# Nanobody substitutions against a LAGLIDADG homing endonuclease domain

The target is a homing endonuclease LAGLIDADG domain-containing protein from unclassified Candidatus Omnitrophota.

Target sequence: MTEMSPENVSGYVTGEGCFYAESGYDSKYKLKHRIRLAFCIEVRVDDRILLDMVKKQLGCGNVYSLDFGRYKGYEAKNWRPHVKLRISNFEDLFNKVIPFFKQHNLFGVKKQAFDIFYEIAEAIKNKKHLEEKGLEEIKALVKQLHELNKKGL

Starting nanobody sequence: DVQLVESGGGLVQPGGSLRLSCAASGRTSSIDETGWFRQAPGKEREFVVAISRSGRTLDAVSLEGRFTISRDNAKNTVYLQINSLRPEDTAVYYCASARPSRLGDLTSVDDADYWGQGTLVTVSS

The predicted pose of the binder on its target:
């Protein structure tokens, strides 16, 4: 078999995936805050094919090469190159990534992180981030997600 | 705020090379990543390559390593070296930059905080 099943993807992401959110200052927004979301998996280049398989199942995202060794080439002789699957486009996150993991369940701390990530995305979709009360609720969720991601280290 | 100005675009022959520059001015201390996107006629703007303040690079695997990014911190300038140019590389090339973020990487239009006006690269047949 040359591809992952949907359940293979959910199992792999339970272990290796990351759901991120960030609240930061941005003077271009009415309330001076921008909320950003991303999903990613970073692995050594030897495992790039796994990221290609996840991308195929999700139907979105791109795989990128990370070059730490060239910058640290002298000290980094034992570094292995990495690749990253990254999705930060809101439409892909909301319409492809989130529905996938609602249907193909995650487990443990990753499930908890996904649930918060989904709640933030839903609030953004409903434009709650454009109102003071909604923005404060989203910022609290972002903080919760950060704390969960710290525990999953 | 931050202003980004691209230069170096033009008409080139297939198989040739071109070097684009992106000069940053203004509050440049607030920028972490700078990179290049391109938009061919009728297509969406796509990521090409990016470099962080520390020199870490990201490049789209699909572009086969023909695009090399570098930076000159003293000049607040980032360069894109494009080698082995093909007609399909014809596009407007945009410099973009992003403030520091825990999400990491400048890889989509939604990640960018600042944009240049773009510079046209035409690869003739």
């Amino acid at each position: 078999m040359t591809e992952m099943s949907p359940e293979n993807v959910s199992g792999y992401v339970t272990g290796e995936g990351c759901f991120y959110a960030e609240s930061g200052y941005d003077s271009k927004y009415k309330l001076k805050h921008r909320i950003r979301l991303a999903f990613c998996i970073e692995v050594r280049v030897d495992d790039r094919i796994l990221l290609d398989m996840v991308k195929k199942q999700l139907g979105c995202g791109n795989v990128y090469s990370l070059d730490f060794g060239r910058y640290k080439g002298y000290e980094a002789k034992n570094w292995r190159p990495h690749v990253k699957l990254r999705i930060s486009n809101f439409e892909d996150l909301f319409n492809k990534v989130i529905p996938f993991f609602k249907q193909h369940n995650l487990f443990g701390v990753k499930k908890q992180a996904f649930d918060i990530f989904y709640e933030i995305a839903e609030a953004i979709k409903n434009k709650k981030h454009l109102e003071e009360k909604g923005l404060e609720e989203i910022k609290a969720l972002v903080k919760q997600l950060h704390e969960l991601n710290k525990k999953g280290l | 705020d931050v202003q980004l100005v691209e230069s170096g675009g033009g008409l080139v022959q297939p198989g040739g090379s071109l070097r684009l520059s992106c000069a940053a001015s203004g509050r440049t201390s607030s920028i972490d990543e700078t990179g290049w996107f391109r938009q061919a006629p009728g297509k969406e703007r796509e990521f090409v390559v990016a470099i962080s303040r520390s020199g870490r690079t990201l490049d789209a695997v699909s572009l086969e390593g023909r695009f090399t990014i570098s930076r000159d911190n003293a000049k607040n300038t980032v360069y894109l070296q494009i080698n082995s140019l093909r007609p399909e590389d014809t596009a407007v090339y945009y410099c973009a930059s992003a403030r520091p973020s825990r999400l990491g990487d400048l890889t989509s239009v939604d990640d960018a905080d600042y944009w240049g006006q773009g510079t046209l690269v035409t690869v003739s047949s």

All structures and binding outcomes here are computed predictions, not measurements.

## Variant 1

Problem: In the starting design, which is the current lead, CDR2 residue S54 rests against target Y71. What does S54->G do?

Solution: It is predicted to be harmless, but only a superior variant replaces the current lead. G54 just grazes target K72, and binder D113 loses a backbone hydrogen bond to target K28. The serine appears dispensable.

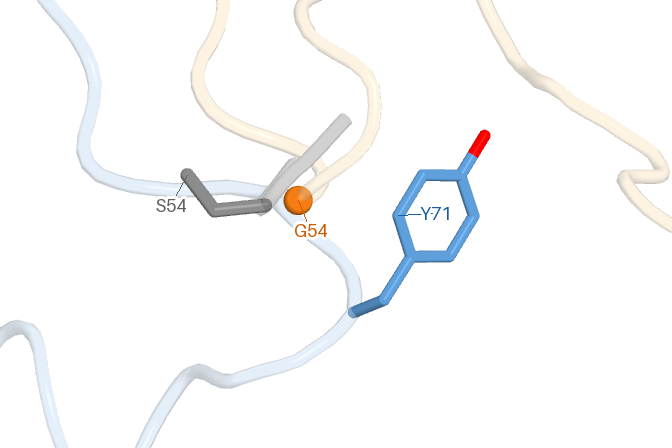
S54->G beside target Y71, with the old side chain gray, the new one orange and target residues blue. The close-ups each come from a single predicted structure, whose polar contacts are dashed; the description keeps to bonds found in a majority of the models.

## Variant 2

Problem: In CDR3, D105 forms a salt bridge with target K84 and contacts target R86, while binder S108 hydrogen-bonds to target S88. How does D105->Y + S108->L fare?

Solution: It is far inferior by the score, and no reliable complex emerges. Trading charged and polar groups for bulk may suit this polar patch poorly, though neither substitution is isolated.

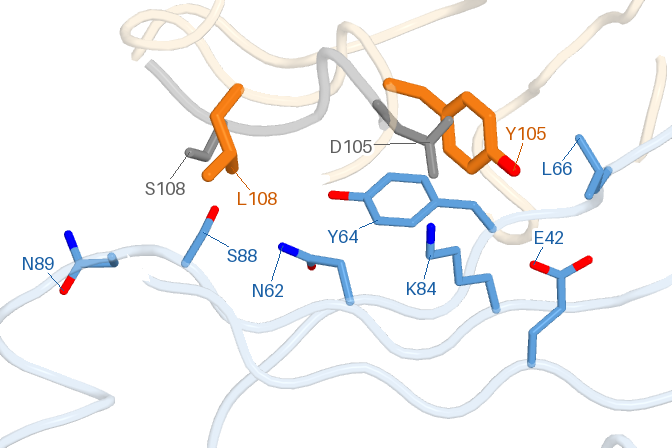
D105->Y + S108->L near target Y64, K84 and S88.

## Variant 3

Problem: Binder R56 (CDR2) lies against target F68. In CDR3, L103 touches target Y20, E22, R36 and A38, and binder D111 bonds to target R86 and S88. What follows from R56->I + L103->E + D111->Q?

Solution: The score is about level. I56 keeps the F68 contact, E103 meets target Y20 and R86, and binder Q111 leans on target R36. New hydrogen bonds to target Y64 and N62 may offset the lost R86 salt bridge.

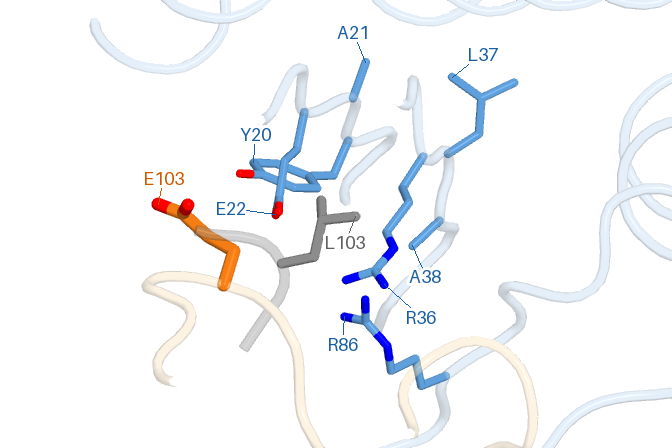
L103->E among target Y20, E22, R36 and R86.

## Variant 4

Problem: CDR3's R99 bonds to target Y25 and D26 but sits near the like-charged R36, which binder L103 also touches. What about R99->W + L103->K?

Solution: The pair is predicted to be harmless. W99 settles against target Y25, and K103 against target Y20. Packing and reduced repulsion may compensate for the arginine's bonds.

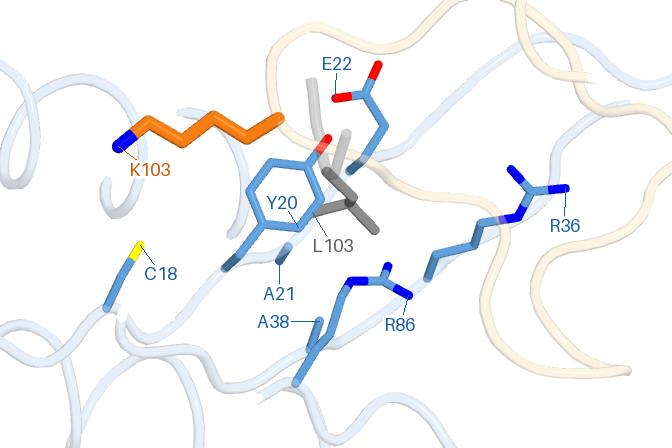
L103->K among target Y20, E22 and R36.

## Variant 5

Problem: CDR2's L58 touches target L66, and binder D105 makes a salt bridge to target K84 and a backbone hydrogen bond to target R86. How does L58->N + D105->P compare?

Solution: It is inferior by the score, and its placement is uncertain. Proline lacks both a charge and a backbone NH, a plausible cause, although N58 may contribute.

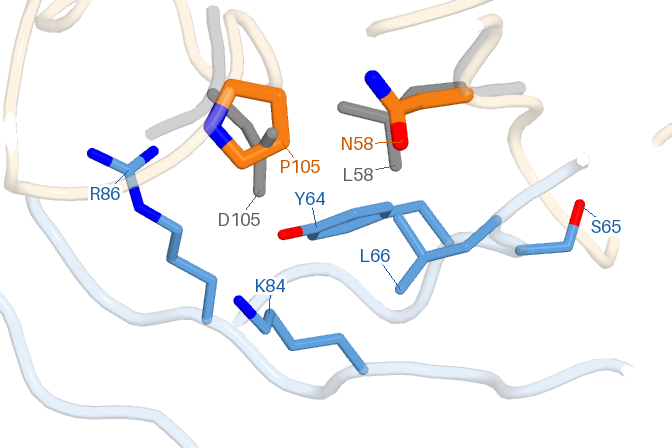
L58->N + D105->P near target L66, K84 and R86.

## Variant 6

Problem: CDR3's P100 only brushes target E22. Does P100->G matter?

Solution: It is predicted to be harmless. Glycine keeps the same faint contact, suggesting that the loop can do without proline's rigidity here.

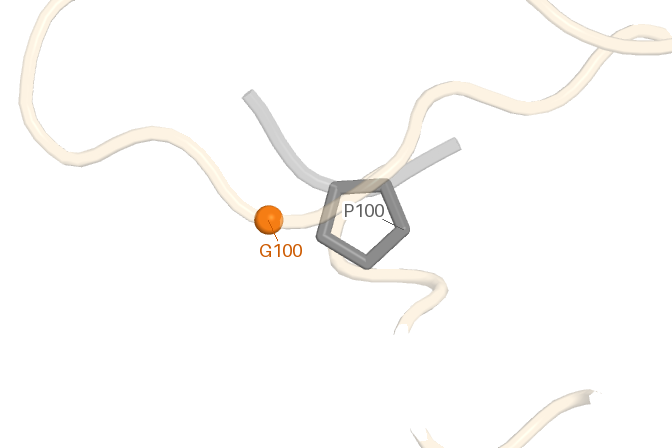
P100->G, with no target residue close enough to draw.

## Variant 7

Problem: CDR2's D59 pairs backbone to backbone with target S65. What does D59->F change?

Solution: The score hardly moves. F59 keeps the pairing, which needs no particular side chain, and touches target D67. Binder E64 gains a hydrogen bond to target S65, while binder L103 loses contact with target E22.

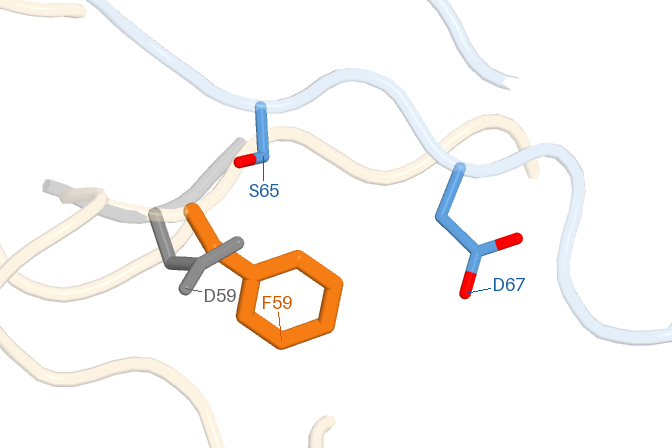
D59->F beside target S65 and D67.

## Variant 8

Problem: In CDR2, G55 grazes target Y71 and R56 touches target F68. CDR3's D110 hydrogen-bonds to target R34 and N89. What is expected of G55->L + R56->P + D110->V?

Solution: The trio is predicted to be very harmful, leaving no dependable binding geometry. A distorted CDR2 turn or lost hydrogen bonds could be responsible.

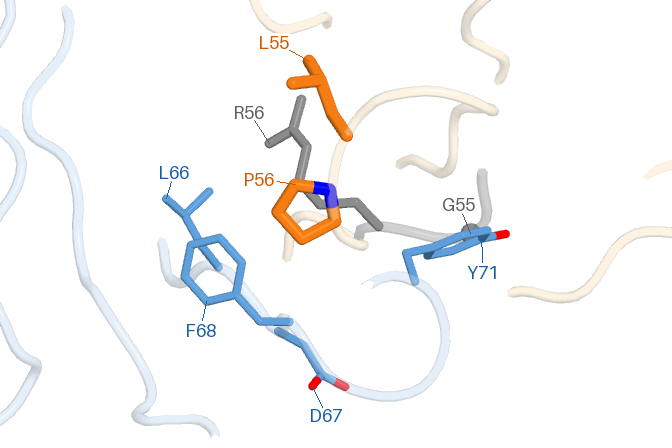
G55->L + R56->P near target F68 and Y71.

## Variant 9

Problem: CDR3's R102 makes a backbone hydrogen bond to target E22, while binder D105 and D111 pair with target K84 and R86. How does R102->M + D105->P + D111->Y perform?

Solution: By the score it is far inferior, and the binder cannot be placed confidently. Removing both acids from this basic patch is a likely cost.

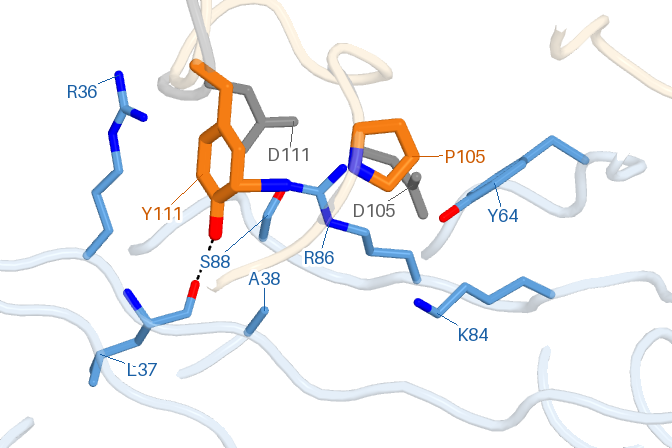
D105->P + D111->Y near target K84, R86 and S88.

## Variant 10

Problem: Binder R102 bonds to target E22, and binder L103 nestles among target Y20, E22, R36 and A38. What does R102->L + L103->F do?

Solution: It is predicted to be helpful and becomes the current lead. F103 lies against target Y20, and L102 skims target E22 and H146. Binder D105 and T107 gain hydrogen bonds to target Y64 and N62, respectively. The loop may seat better, through either substitution or both.

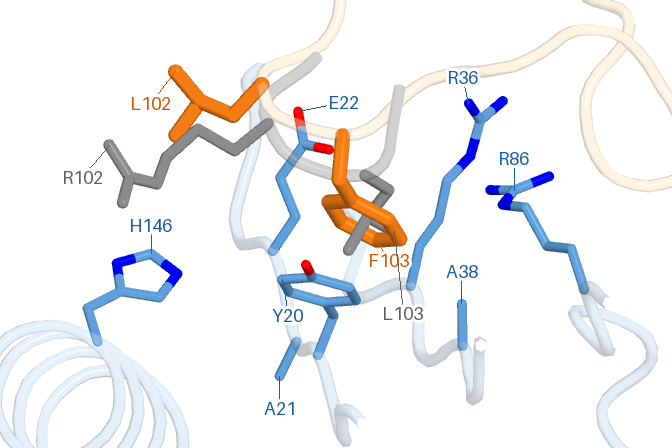
R102->L + L103->F near target Y20, E22 and H146.

## Variant 11

Problem: In CDR2, S54 now grazes target Y71, L58 touches target Y64 and L66, and D59 bonds to target S65 and R70. Where does S54->W + L58->A + D59->T rank?

Solution: Superior by the score, it becomes the current lead. W54 finds no lasting contact, A58 still touches target Y64, and T59 keeps the bonds to target S65 without the R70 salt bridge. These contacts do not explain the gain.

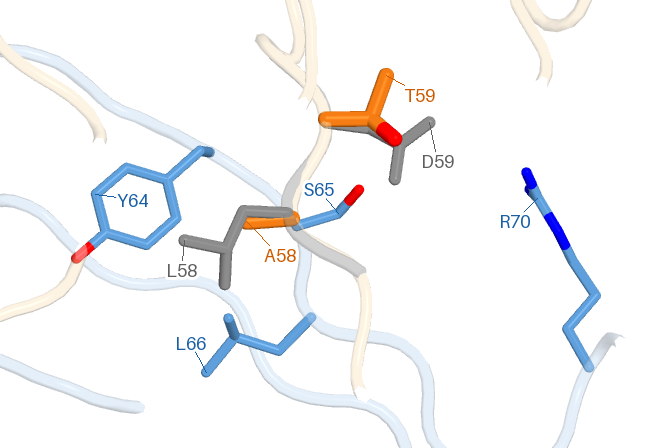
L58->A + D59->T beside target Y64, S65, L66 and R70.

## Variant 12

Problem: Binder G55 grazes target D67, binder T57 pairs with its backbone, and binder R56 touches target F68. What about G55->D + R56->N + T57->E?

Solution: The set is predicted to be harmful. Those contacts persist, but E57 brings negative charge close to target D67, with binder D55 also nearby, so repulsion is a reasonable explanation.

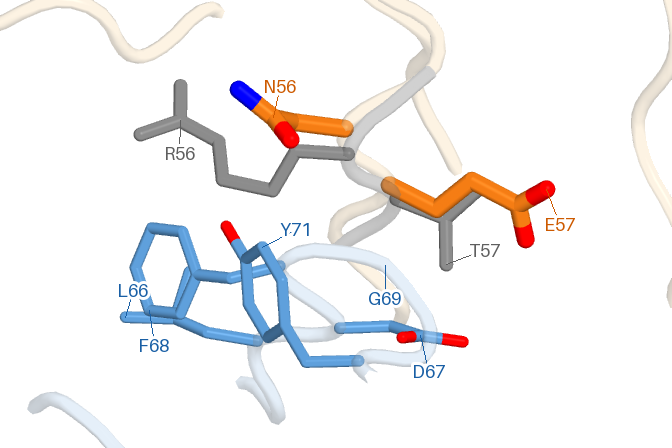
R56->N + T57->E near target D67 and F68.

## Variant 13

Problem: Binder T57 pairs with target D67, and binder D111 bonds to target R86 and S88. Does T57->G + D111->E make a difference?

Solution: It is predicted to be harmless. Both positions keep their bonds, and E111 adds a backbone hydrogen bond to target R36. Either acid apparently fits at 111.

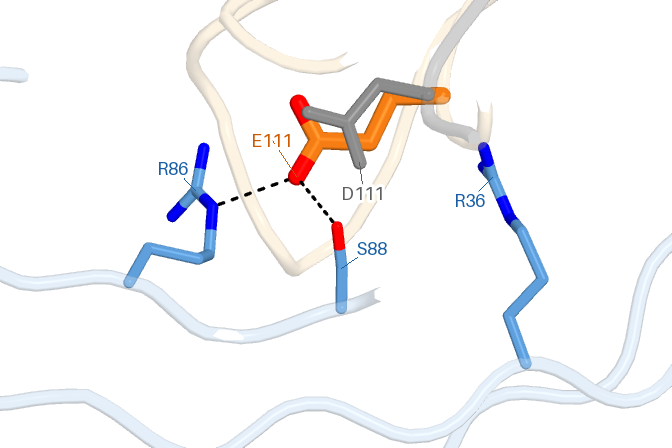
D111->E beside target R36, R86 and S88.

## Variant 14

Problem: Binder D105 now engages target Y64, K84 and R86. What happens with D105->N alone?

Solution: The result is inferior by the score. N105 keeps only the backbone bond to target R86, and binder D113 loses its bonds to target K28 and R36. Asparagine is about the size of aspartate, so the missing charge probably matters.

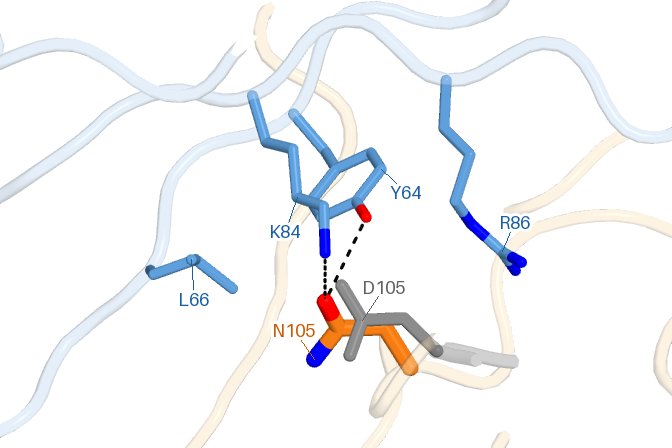
D105->N among target Y64, K84 and R86.

## Variant 15

Problem: Binder R99 hydrogen-bonds to the backbone of target Y25, and binder D111 holds target R86 and S88. How does R99->V + D111->S fare?

Solution: It is predicted to be harmful. V99 has no stable partner, and S111 scarcely reaches target R86. Both side chains may be too short to bond, and their shares cannot be separated.

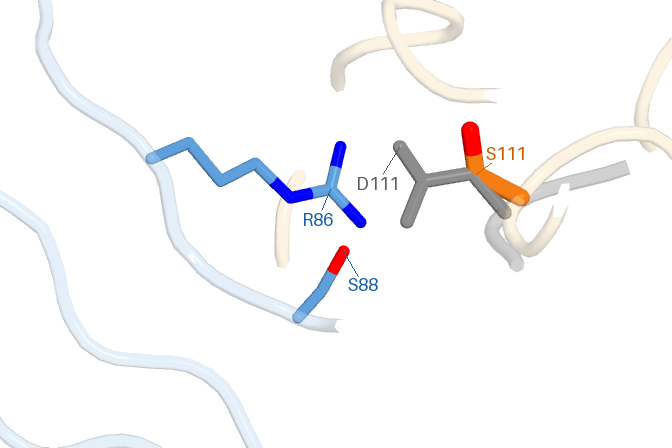
D111->S beside target R86 and S88.

## Variant 16

Problem: Binder D105 contacts target Y64, with a salt bridge to target K84 and a backbone bond to target R86. What does D105->E do?

Solution: This substitution is predicted to be helpful and joins the current lead. E105 keeps those contacts, touches target L66 and adds a salt bridge to R86. Its extra methylene seems to bring both basic residues within reach, outweighing binder D113's lost bonds to target K28 and R36.

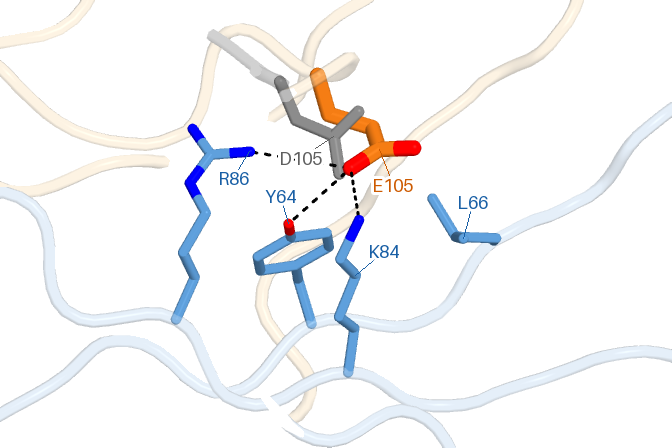
D105->E among target Y64, L66, K84 and R86.

## Variant 17

Problem: CDR3's E105, D111 and D113 together form salt bridges with target K84, R86 and R34. What follows from E105->N + D111->Y + D113->L?

Solution: It is far inferior by the score, with no trustworthy complex. Neutralizing these acids probably removes much of the attraction to the target's basic surface.

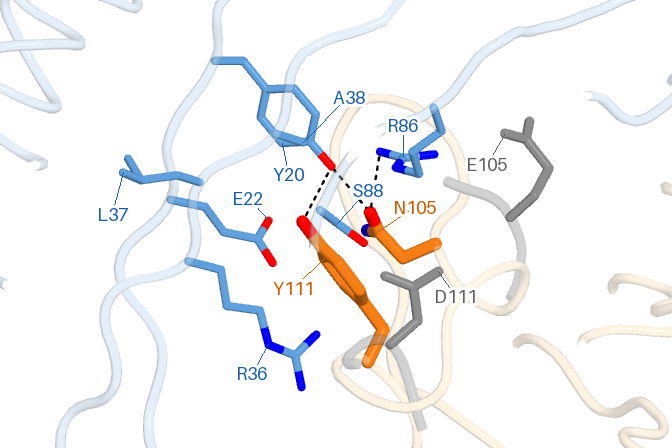
E105->N + D111->Y near target R36, R86 and S88.

## Variant 18

Problem: Binder R56 lies against target F68. How does R56->S compare?

Solution: The substitution is predicted to be harmful. S56 merely brushes target D67 and G69, and is probably too short to cover the F68 ring.

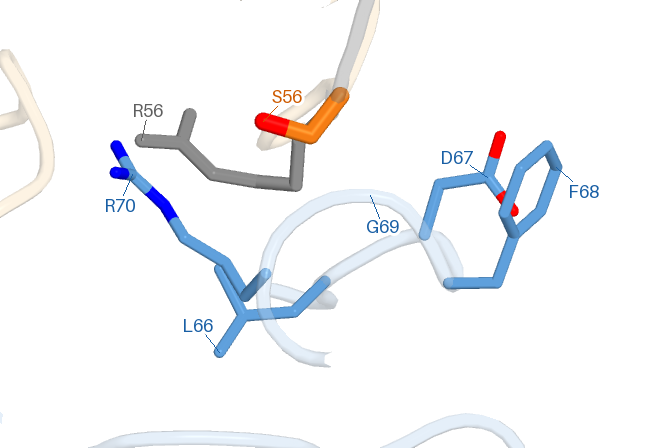
R56->S near target D67, F68 and G69.

## The best design

Variant 16 is the best overall, far superior to the start by the score, with a confidently predicted interface. It carries S54->W + L58->A + D59->T + R102->L + L103->F + D105->E.

Final sequence: DVQLVESGGGLVQPGGSLRLSCAASGRTSSIDETGWFRQAPGKEREFVVAISRWGRTATAVSLEGRFTISRDNAKNTVYLQINSLRPEDTAVYYCASARPSLFGELTSVDDADYWGQGTLVTVSS

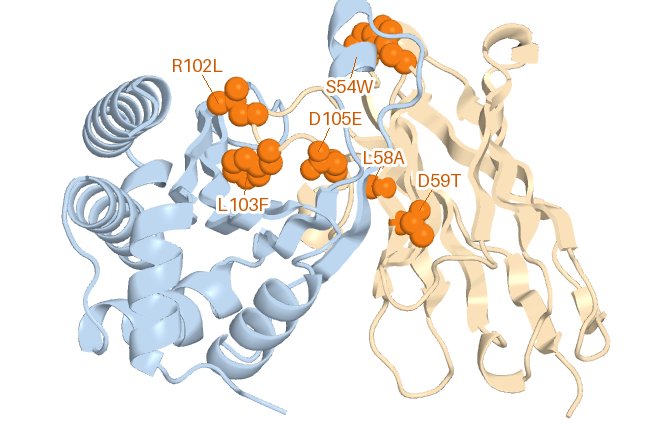
The final complex, with the target pale blue, the binder pale orange and side chains that differ from the start as orange spheres.

## What this target wants

The predictions favor CDR3 acids facing the target's basic residues. The clearest preference is glutamate at binder 105, spanning target K84 and R86. Either acid suits binder 111, though glutamine is tolerated in one combination. Binder L102 and F103 are favored as a pair, and in the final model F103 sits among target Y20, E22, R36 and A38.

In CDR2, the predictions favor backbone pairing from positions 57 and 59 to target D67 and S65, with some freedom of side chain, and a residue at 56 large enough to reach target F68. Framework residues F47 and V61 add hydrophobic contact with target Y64.

The predictions argue against removing the charge at binder 105 or shrinking 56 to serine. With less certainty, since these come only in combinations, they also disfavor acids beside target D67, proline at binder 56 or 105, and serine or tyrosine at 111.